Engineer: The target is a bacterial multi-ubiquitin domain-containing protein: MTSRDADKGFDIIVNGTNHSVPNDEVSFDQVVDIAYPSGGRGPLITYTVDFYNGAGRPPEGKLTKDQKAKIKDGTVFNVTRTDRS

The starting antibody Fv, numbered sequentially along each chain, is: VH: DVQLQESGPSLVKPSQTLSLTCSVTGDSVSNNHGSWIRKFPGNRLEYMGYVLSIPNIFYNPSLKSRISITRDTSKNQYYLDLNSVTTEDTATYYCANNLLKYWGQGTLVTVSA VL: DIVLTQSPATLSVTPGNSVSLSCRASQSVGSFLHWYQQKSHESPRLLIKAASRRLSGIPSRFSGSGSGTDFTLSINSVETEDFGMYFCQQGYTTPYTFGGGTKLEIK

Here is the predicted structure of the unmutated complex.
């Protein structure tokens, strides 16, 4: 098949705001960094990522740290940051 | 070949609830934003809200909790309920999906005594 | 709420001439600005998404440009079927909002 075209882009919604990403998949860490660019990492910091309207099967669920979600225009991510310090 | 069709009453009395149904063919409601938009006399468009899946629902704050948007995946339909209507709710109501790519034909709802 | 201001409110043009329609946002919407056409007694038709991405089936005489707060819909060589209302809509953040529209009419 033809090359991946870097200018195609995909428009996803993260915590109610639209963002463009270059690939048809996004990782847990990409989405967290979009939602909380200064949020940090640590043993008492937890991120929960729920997604909806994805391009994969199932099209919705939770995205865990080592997973990627297949996306399309209009895929929604809800990211929650919890600090238990 | 995606098609949307609004149905419901064309006349509603003040203080009643406006209830509309959107029937969808050629696409599934279960993995798609189902939106409601209305157009007032004078060509003003208002985005009312969407349903995607629980808890992923949005309502325009301008509707002050009078609005409910739901779906039935087995019937492949979206629904709009707008409570306590006034004459200012007179408008053409549209359903749309796929981020407002596909629209129904619209249905005029008149609110009058 | 992000306010979209469309200008002019009415644009009179002779078929064959080119026009530009303006949409200005009260704050940045990035590239998430969409353009719709609505003819009399029809539903809105999405023409351009994300400022410049023309949808399949939309004639190439339609083009969009801009980012941030200033956006333009251009129609090169207007045809008689192009007359009607044009709306911009921001899809950047909820609540999504529409401009007040520009009426394109025959001169």
């Amino acid at each position: 098949m033809t090359s991946r075209d870097a200018d195609k882009g995909f428009d996803i919604i993260v915590n109610g705001t639209n963002h463009s990403v270059p690939n048809d998949e996004v990782s847990f860490d990409q989405v967290v960094d979009i939602a909380y660019p200064s949020g940090g990492r640590g043993p008492l910091i937890t991120y929960t990522v729920d997604f909806y309207n994805g391009a994969g099967r199932p099209p919705e669920g939770k995205l865990t740290k080592d997973q990627k979600a297949k996306i399309k225009d209009g895929t929604v991510f809800n990211v929650t940051r919890t600090d238990r310090s | 070949d995606v098609q949307l069709q609004e149905s419901g009453p064309s006349l509603v009395k003040p203080s009643q609830t406006l209830s509309l149904t959107c029937s969808v063919t050629g696409d599934s409601v279960s993995n798609n934003h189902g939106s409601w938009i209305r157009k007032f006399p004078g060509n003003r468009l208002e985005y009312m809200g969407y349903v995607l899946s629980i808890p992923n629902i949005f309502y325009n704050p301008s509707l002050k909790s009078r609005i409910s948007i739901t779906r039935d995946t087995s019937k492949n339909q979206y629904y709009l309920d707008l409570n306590s209507v006034t004459t200012e709710d007179t408008a053409t109501y549209y359903c749309a999906n796929n981020l407002l790519k596909y629209w129904g034909q619209g249905t005029l709802v008149t609110v009058s005594a | 709420d992000i306010v979209l201001t469309q200008s002019p409110a009415t644009l009179s043009v002779t078929p064959g001439n080119s026009v530009s329609l303006s949409c200005r946002a009260s704050q940045s919407v990035g590239s998430f600005l969409h353009w719709y056409q609505q003819k009399s007694h029809e539903s809105p038709r999405l023409l351009i998404k994300a400022a410049s991405r023309r949808l399949s089936g939309i004639p190439s005489r339609f083009s969009g440009s801009g980012s941030g707060t200033d956006f333009t819909l251009s129609i090169n060589s207007v045809e008689t079927e192009d007359f009607g209302m044009y709306f911009c809509q921001q899809g950047y953040t909820t609540p999504y909002t529409f401009g007040g529209g520009t009426k394109l009419e025959i001169k």

How does it sit?

Analyst: The heavy chain lies against target Tyr52, Asn53, Pro59, Glu60 and the stretch from Lys72 to Val76. The light chain covers target Gly16 to His19, while light Lys49 and Arg53 form salt bridges with an acidic patch at target Asp11 and Asp73. All structures and binding outcomes here are computed, not measured.

Engineer: Heavy Leu99His with light Phe32Asn binds about as well as the start. True or false?

Analyst: False; predicted binding is far worse, with no reliable pose. Heavy Leu99 in CDR-H3 rests on target Gly74, and light Phe32 in CDR-L1 covers target Asp11, Asn18 and His19. Polar replacements may sacrifice that packing, though their effects cannot be separated.

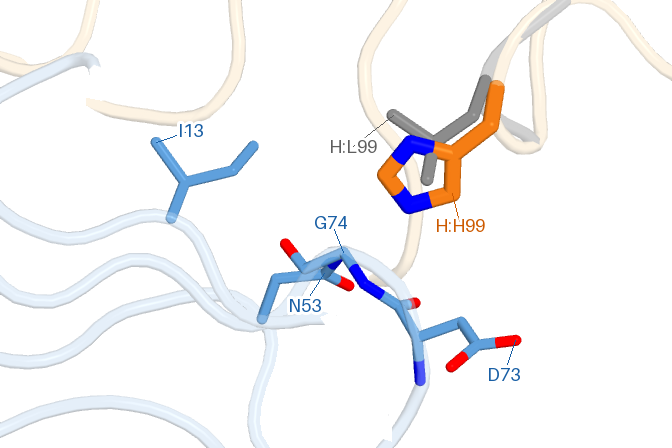
Heavy Leu99His, overlaid on the earlier pose near target Asp73 and Gly74, with the old side chain gray, the new orange and target residues blue. These views use one predicted model apiece and draw its polar contacts as dashes; the text counts only contacts that most of the models share.

Engineer: Do light Gly91Val, Thr93Ile and Thr94Ile give the target a stronger partner?

Analyst: Yes, a stronger one in the prediction, and this becomes the current lead. In CDR-L3, Val91 keeps the backbone hydrogen bond to target Asn18. Position 93 loses its hydrogen bond to target Gly16, but Ile94 now packs there and bonds backbone to backbone. The loop may fit this edge better, though no single mutation can take credit.

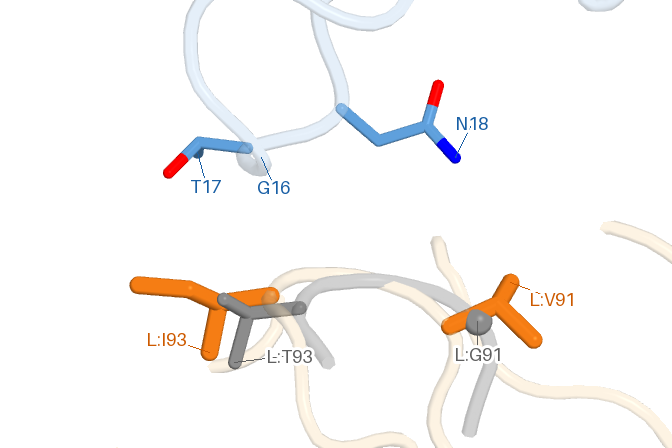
Light Thr93Ile and Gly91Val beside target Gly16, Thr17 and Asn18.

Engineer: Do heavy Pro55Gly and Asn56Phe with light Tyr92Leu weaken binding?

Analyst: Yes, severely, according to the model, which cannot place the antibody with confidence. In the current lead, both CDR-H2 residues lean on target Tyr52, while light Tyr92 packs on target Thr17 and pairs backbones with Asn18. Disturbing both regions together may be too much.

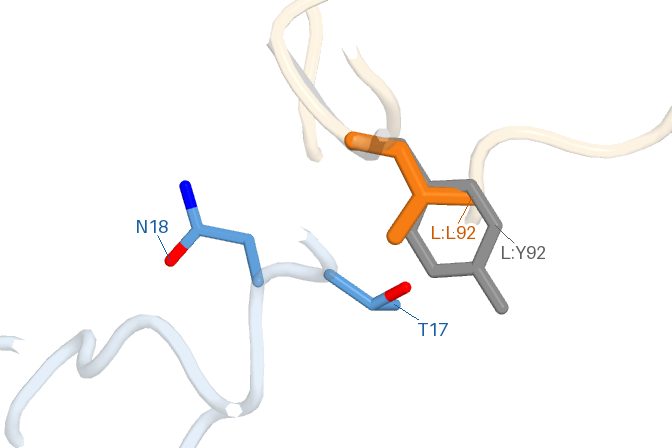
Light Tyr92Leu, overlaid on the earlier pose beside target Thr17 and Asn18.

Engineer: Do heavy His33Met, Ile54Pro and Pro55Gly make a better or worse binder?

Analyst: A better predicted binder, so all three carry forward. The contacts do not explain it. In CDR-H1, His33 packed on target Gly74, whereas Met33 only grazes target Ile13 and Val76. Heavy position 54 makes no lasting contact either way, Gly55 loosens against target Tyr52, and heavy Ser53 loses its hydrogen bond to target Glu60. Relocating the proline may reshape CDR-H2 favorably.

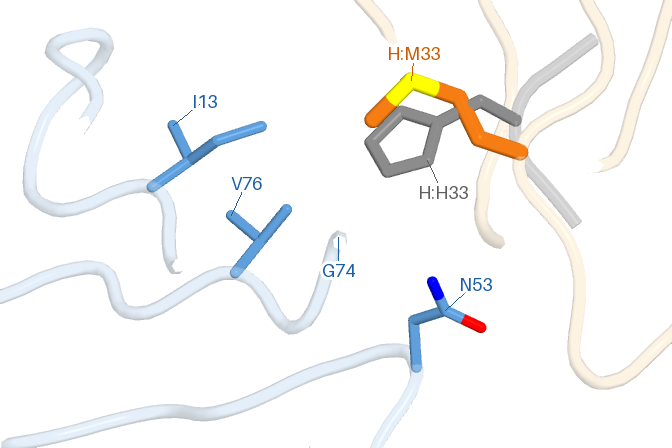
Heavy His33Met among target Ile13, Asn53, Gly74 and Val76.

Engineer: With heavy Asn56Pro, is the complex more or less stable?

Analyst: More stable, as modelled, making this the current lead. Proline keeps the packing on target Tyr52, while heavy Pro54 gains contact with target Glu60 and light Phe32 with target Ser20. Proline restricts the backbone and sits well against aromatic rings, so it plausibly steadies CDR-H2.

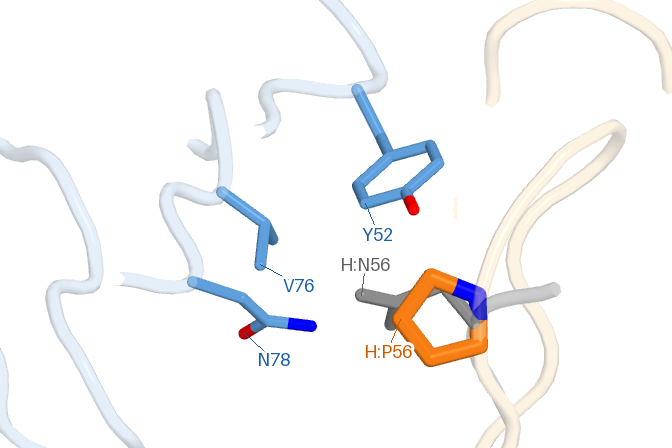
Heavy Asn56Pro near target Tyr52, Val76 and Asn78.

Engineer: Heavy Asn32Asp with light Gly30Ser leaves binding about equal. True or false?

Analyst: False; predicted binding improves, and both mutations stay. Heavy position 32 in CDR-H1 trades a backbone hydrogen bond to target Asn53 for a glancing contact. Light position 30 in CDR-L1 has no steady contact before or after. The contacts leave this gain unexplained.

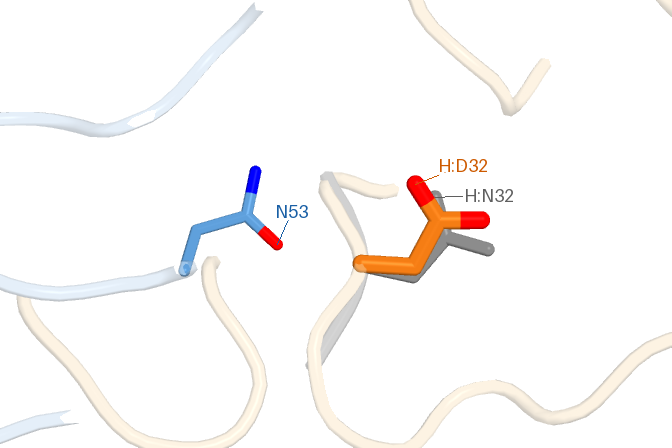
Heavy Asn32Asp beside target Asn53.

Engineer: Does heavy Pro56Ala with light Phe32Trp and Arg53Met make a stronger partner?

Analyst: No, a far weaker one is predicted, without a dependable pose. This removes the proline against target Tyr52, enlarges the ring over target Asn18 and His19, and takes away the CDR-L2 charge that pairs with target Asp11. Any of these could contribute.

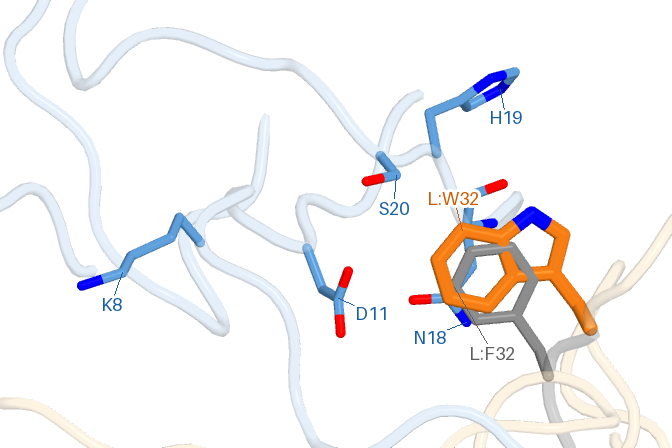
Light Phe32Trp near target Asp11, Asn18, His19 and Ser20.

Engineer: Does heavy Asn31Glu weaken binding?

Analyst: Yes, greatly, in the prediction. Asn31 in CDR-H1 packs on target Pro59 and makes a backbone hydrogen bond to target Lys72. Glutamate gives those up for a salt bridge with target Arg57. The new charge pair apparently cannot replace the shorter, neutral residue's fit.

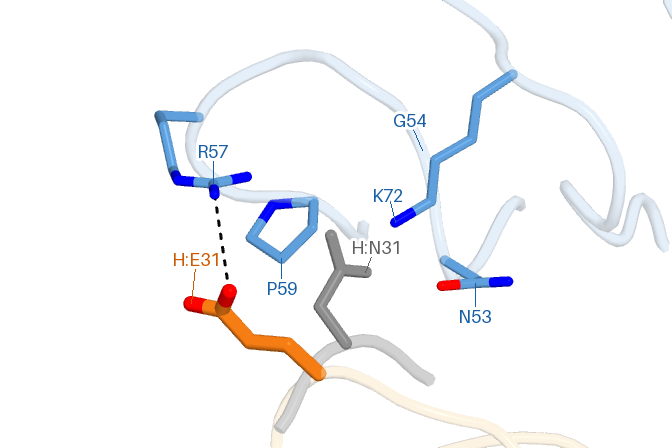
Heavy Asn31Glu among target Arg57, Pro59 and Lys72.

Engineer: Is the binder better or worse with heavy Met33Phe and Pro54Val plus light Pro95Gly?

Analyst: Worse, as computed. Heavy Phe33 packs on target Gly74 and Val76, more closely than methionine, and heavy Val54 still meets target Glu60. Light position 95 in CDR-L3 has no steady contact either way. Losing both prolines may loosen the loops, but the contacts alone do not account for the decline.

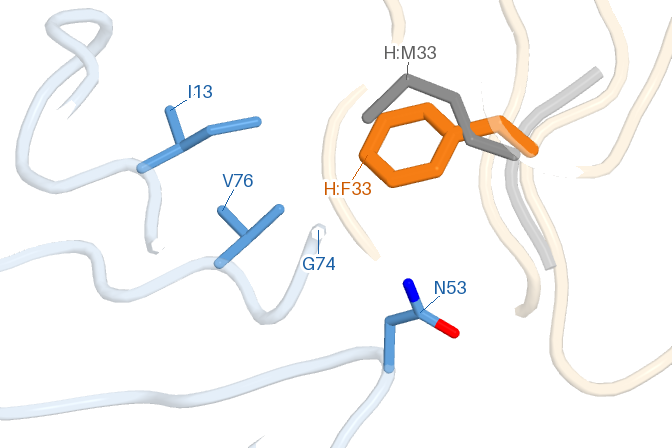
Heavy Met33Phe near target Ile13, Gly74 and Val76.

Engineer: Would light Phe32Tyr, Arg53Lys and Tyr92Ser make the complex more or less stable?

Analyst: Much less stable, by prediction, and no convincing pose emerges. Lysine keeps the charge but may not reach target Asp11 as arginine does. Serine removes the ring against target Thr17, and tyrosine adds a hydroxyl near target His19. This candidate cannot apportion the damage.

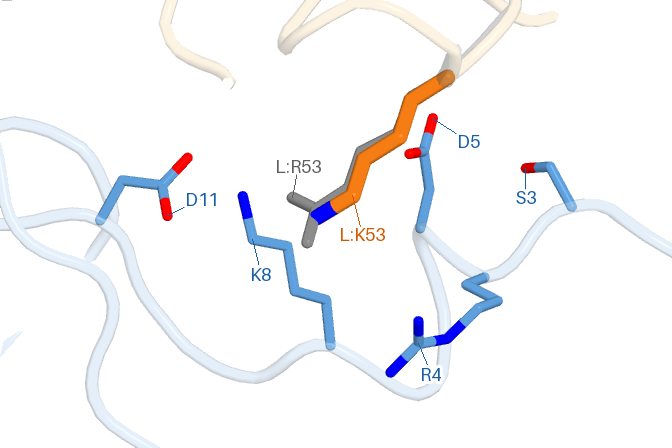
Light Arg53Lys, overlaid on the earlier pose near target Asp5, Lys8 and Asp11.

Engineer: Heavy Leu52Pro and Leu99Gly with light Arg53Ser match the current lead. True or false?

Analyst: False; modelled binding is far worse, and the placement is uncertain. Heavy Leu52 in CDR-H2 packs on target Asn53 and Val76, and heavy Leu99 on target Asp73 and Gly74. Shrinking both while removing the salt bridge to target Asp11 probably strips away too much support.

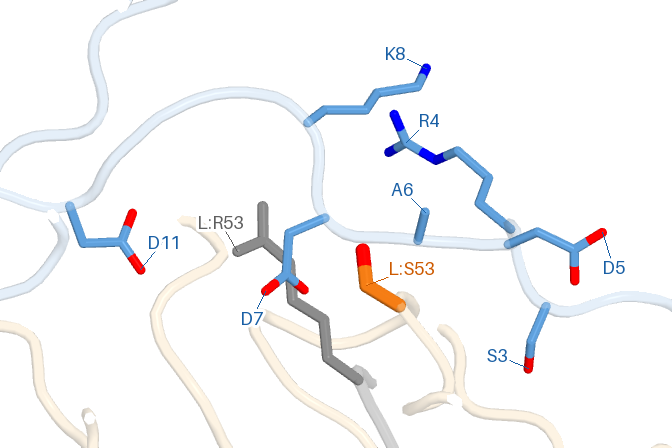
Light Arg53Ser near target Asp5, Lys8 and Asp11.

Engineer: Does heavy Asp32Thr with light Phe32Leu and Arg53Tyr give a stronger partner?

Analyst: No, the expected binding is far weaker, with no trustworthy pose. Heavy Asp32 only brushes target Asn53, so suspicion falls more on the light chain: leucine lacks the flat ring covering target Asn18 and His19, and tyrosine cannot form a salt bridge with target Asp11.

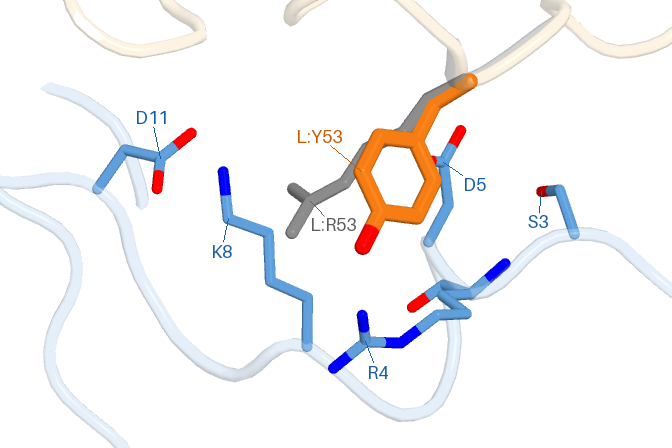
Light Arg53Tyr, overlaid on the earlier pose near target Asp5, Lys8 and Asp11.

Engineer: Does light Phe32Tyr alone weaken binding?

Analyst: Yes, predicted binding falls sharply. Tyrosine still packs on target Asn18 and His19 and adds a hydrogen bond to His19, but no longer packs on Asp11. The pose shifts: framework residue light Lys49 gains a salt bridge with target Asp11, and heavy Asn31 leaves target Pro59. Accommodating one hydroxyl seems to unsettle the wider interface.

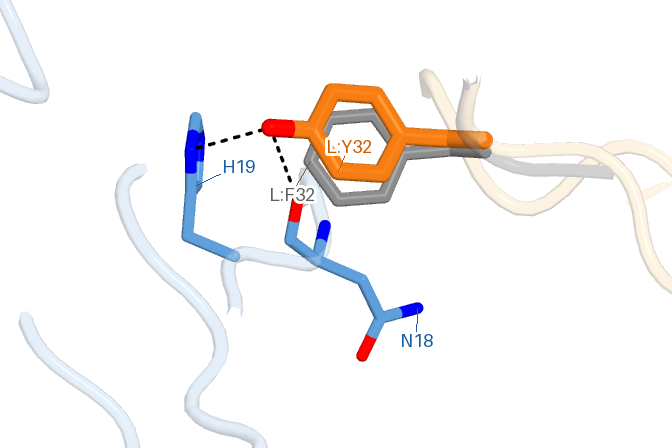
Light Phe32Tyr beside target Asn18 and His19, with the old binder overlaid on the new pose.

Engineer: Do heavy Asn31Pro with light Arg53Pro and Tyr96Phe make a better or worse binder?

Analyst: A far worse one in the model. Heavy Pro31 merely skims target Asn53 and Lys72, losing the hydrogen bond and the Pro59 packing. Light Pro53 meets target Ala6 instead of pairing with Asp11, and light Phe96 in CDR-L3 loses a faint contact with target Ile13. The lost polar interactions are the likelier cause.

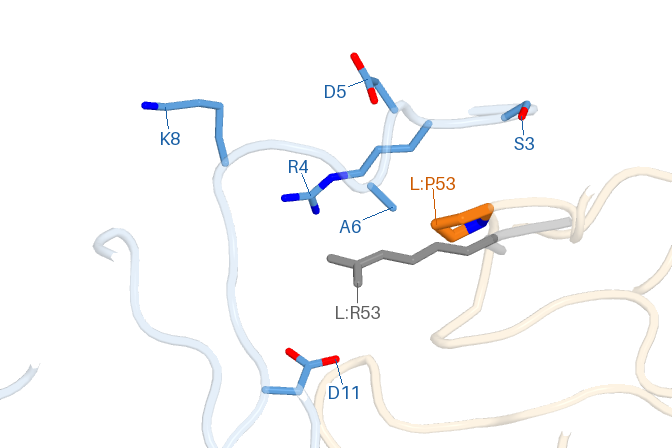
Light Arg53Pro near target Ala6, Lys8 and Asp11.

Engineer: With heavy Pro54Phe and Gly55Val, is the complex more or less stable?

Analyst: Less stable, the prediction says. Pro54 packs on target Glu60 and Gly55 grazes target Tyr52, but neither larger replacement holds a contact. The proline and glycine may permit a turn that these residues disfavor.

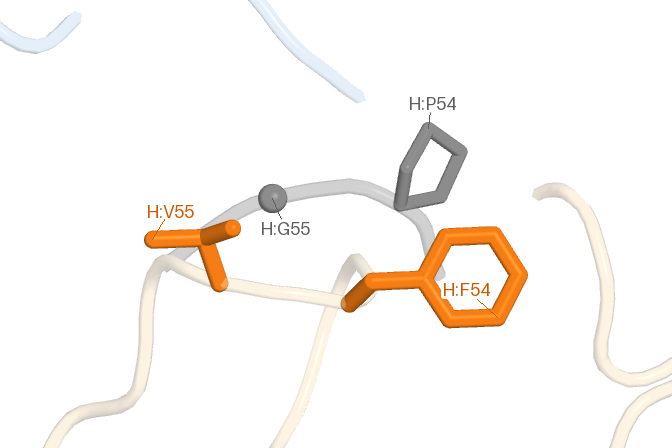
Heavy Pro54Phe and Gly55Val, with the old binder overlaid on the new pose and no target residue close enough to draw.

Engineer: Heavy Leu99Arg with light Ile93Leu and Tyr96Trp binds about equally. True or false?

Analyst: False; computed binding is far worse. Heavy Arg99 touches target Asp73 without forming a salt bridge and loses the packing on Gly74. Light Leu93 remains marginal at target Gly16 and Thr17, while light Trp96 packs more closely on target Ile13. An unpaired charge or the bulkier ring could be responsible.

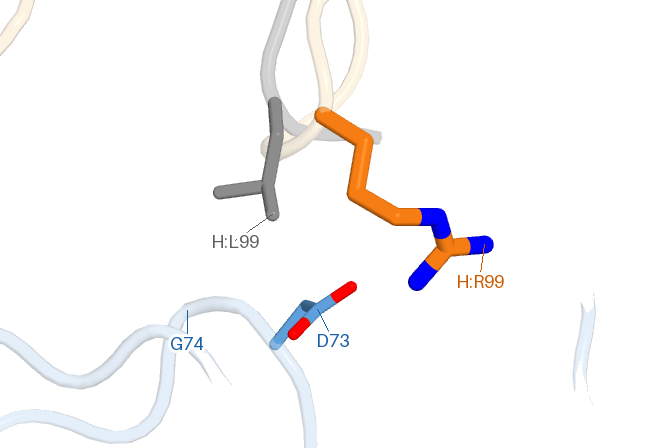
Heavy Leu99Arg beside target Asp73 and Gly74.

Engineer: Which design comes out best overall?

Analyst: The one carrying heavy Asn32Asp, His33Met, Ile54Pro, Pro55Gly and Asn56Pro, with light Gly30Ser, Gly91Val, Thr93Ile and Thr94Ile. It is predicted to bind far better than the start, with a confidently modelled interface: VH: DVQLQESGPSLVKPSQTLSLTCSVTGDSVSNDMGSWIRKFPGNRLEYMGYVLSPGPIFYNPSLKSRISITRDTSKNQYYLDLNSVTTEDTATYYCANNLLKYWGQGTLVTVSA VL: DIVLTQSPATLSVTPGNSVSLSCRASQSVSSFLHWYQQKSHESPRLLIKAASRRLSGIPSRFSGSGSGTDFTLSINSVETEDFGMYFCQQVYIIPYTFGGGTKLEIK

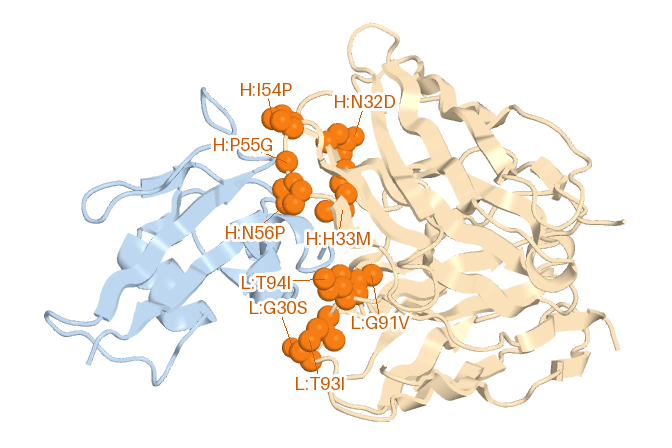
The final complex, with the target pale blue, the binder pale orange and side chains differing from the start as orange spheres.

Engineer: What does this target want from a binder?

Analyst: Single mutations give the clearest evidence. The predictions favor phenylalanine at light 32 over target Asp11, Asn18 and His19, a compact, neutral asparagine at heavy 31 by target Pro59 and Lys72, and proline at heavy 56 against target Tyr52.

Combined mutations suggest keeping leucines at heavy 52 and 99 for packing, proline and glycine at heavy 54 and 55, and arginine at light 53 for target Asp11. Light Lys49, never varied, pairs with target Asp73. Light Val91, Tyr92 and Ile94 hold target Gly16 to Asn18 through backbone hydrogen bonds and hydrophobic or aromatic packing.

The predictions argue against tyrosine at light 32, glutamate at heavy 31 and, more tentatively, polar residues at heavy 99 or extra bulk at heavy 54 and 55. They favor preserving the overall fit over adding a hydrogen bond or salt bridge that costs existing packing.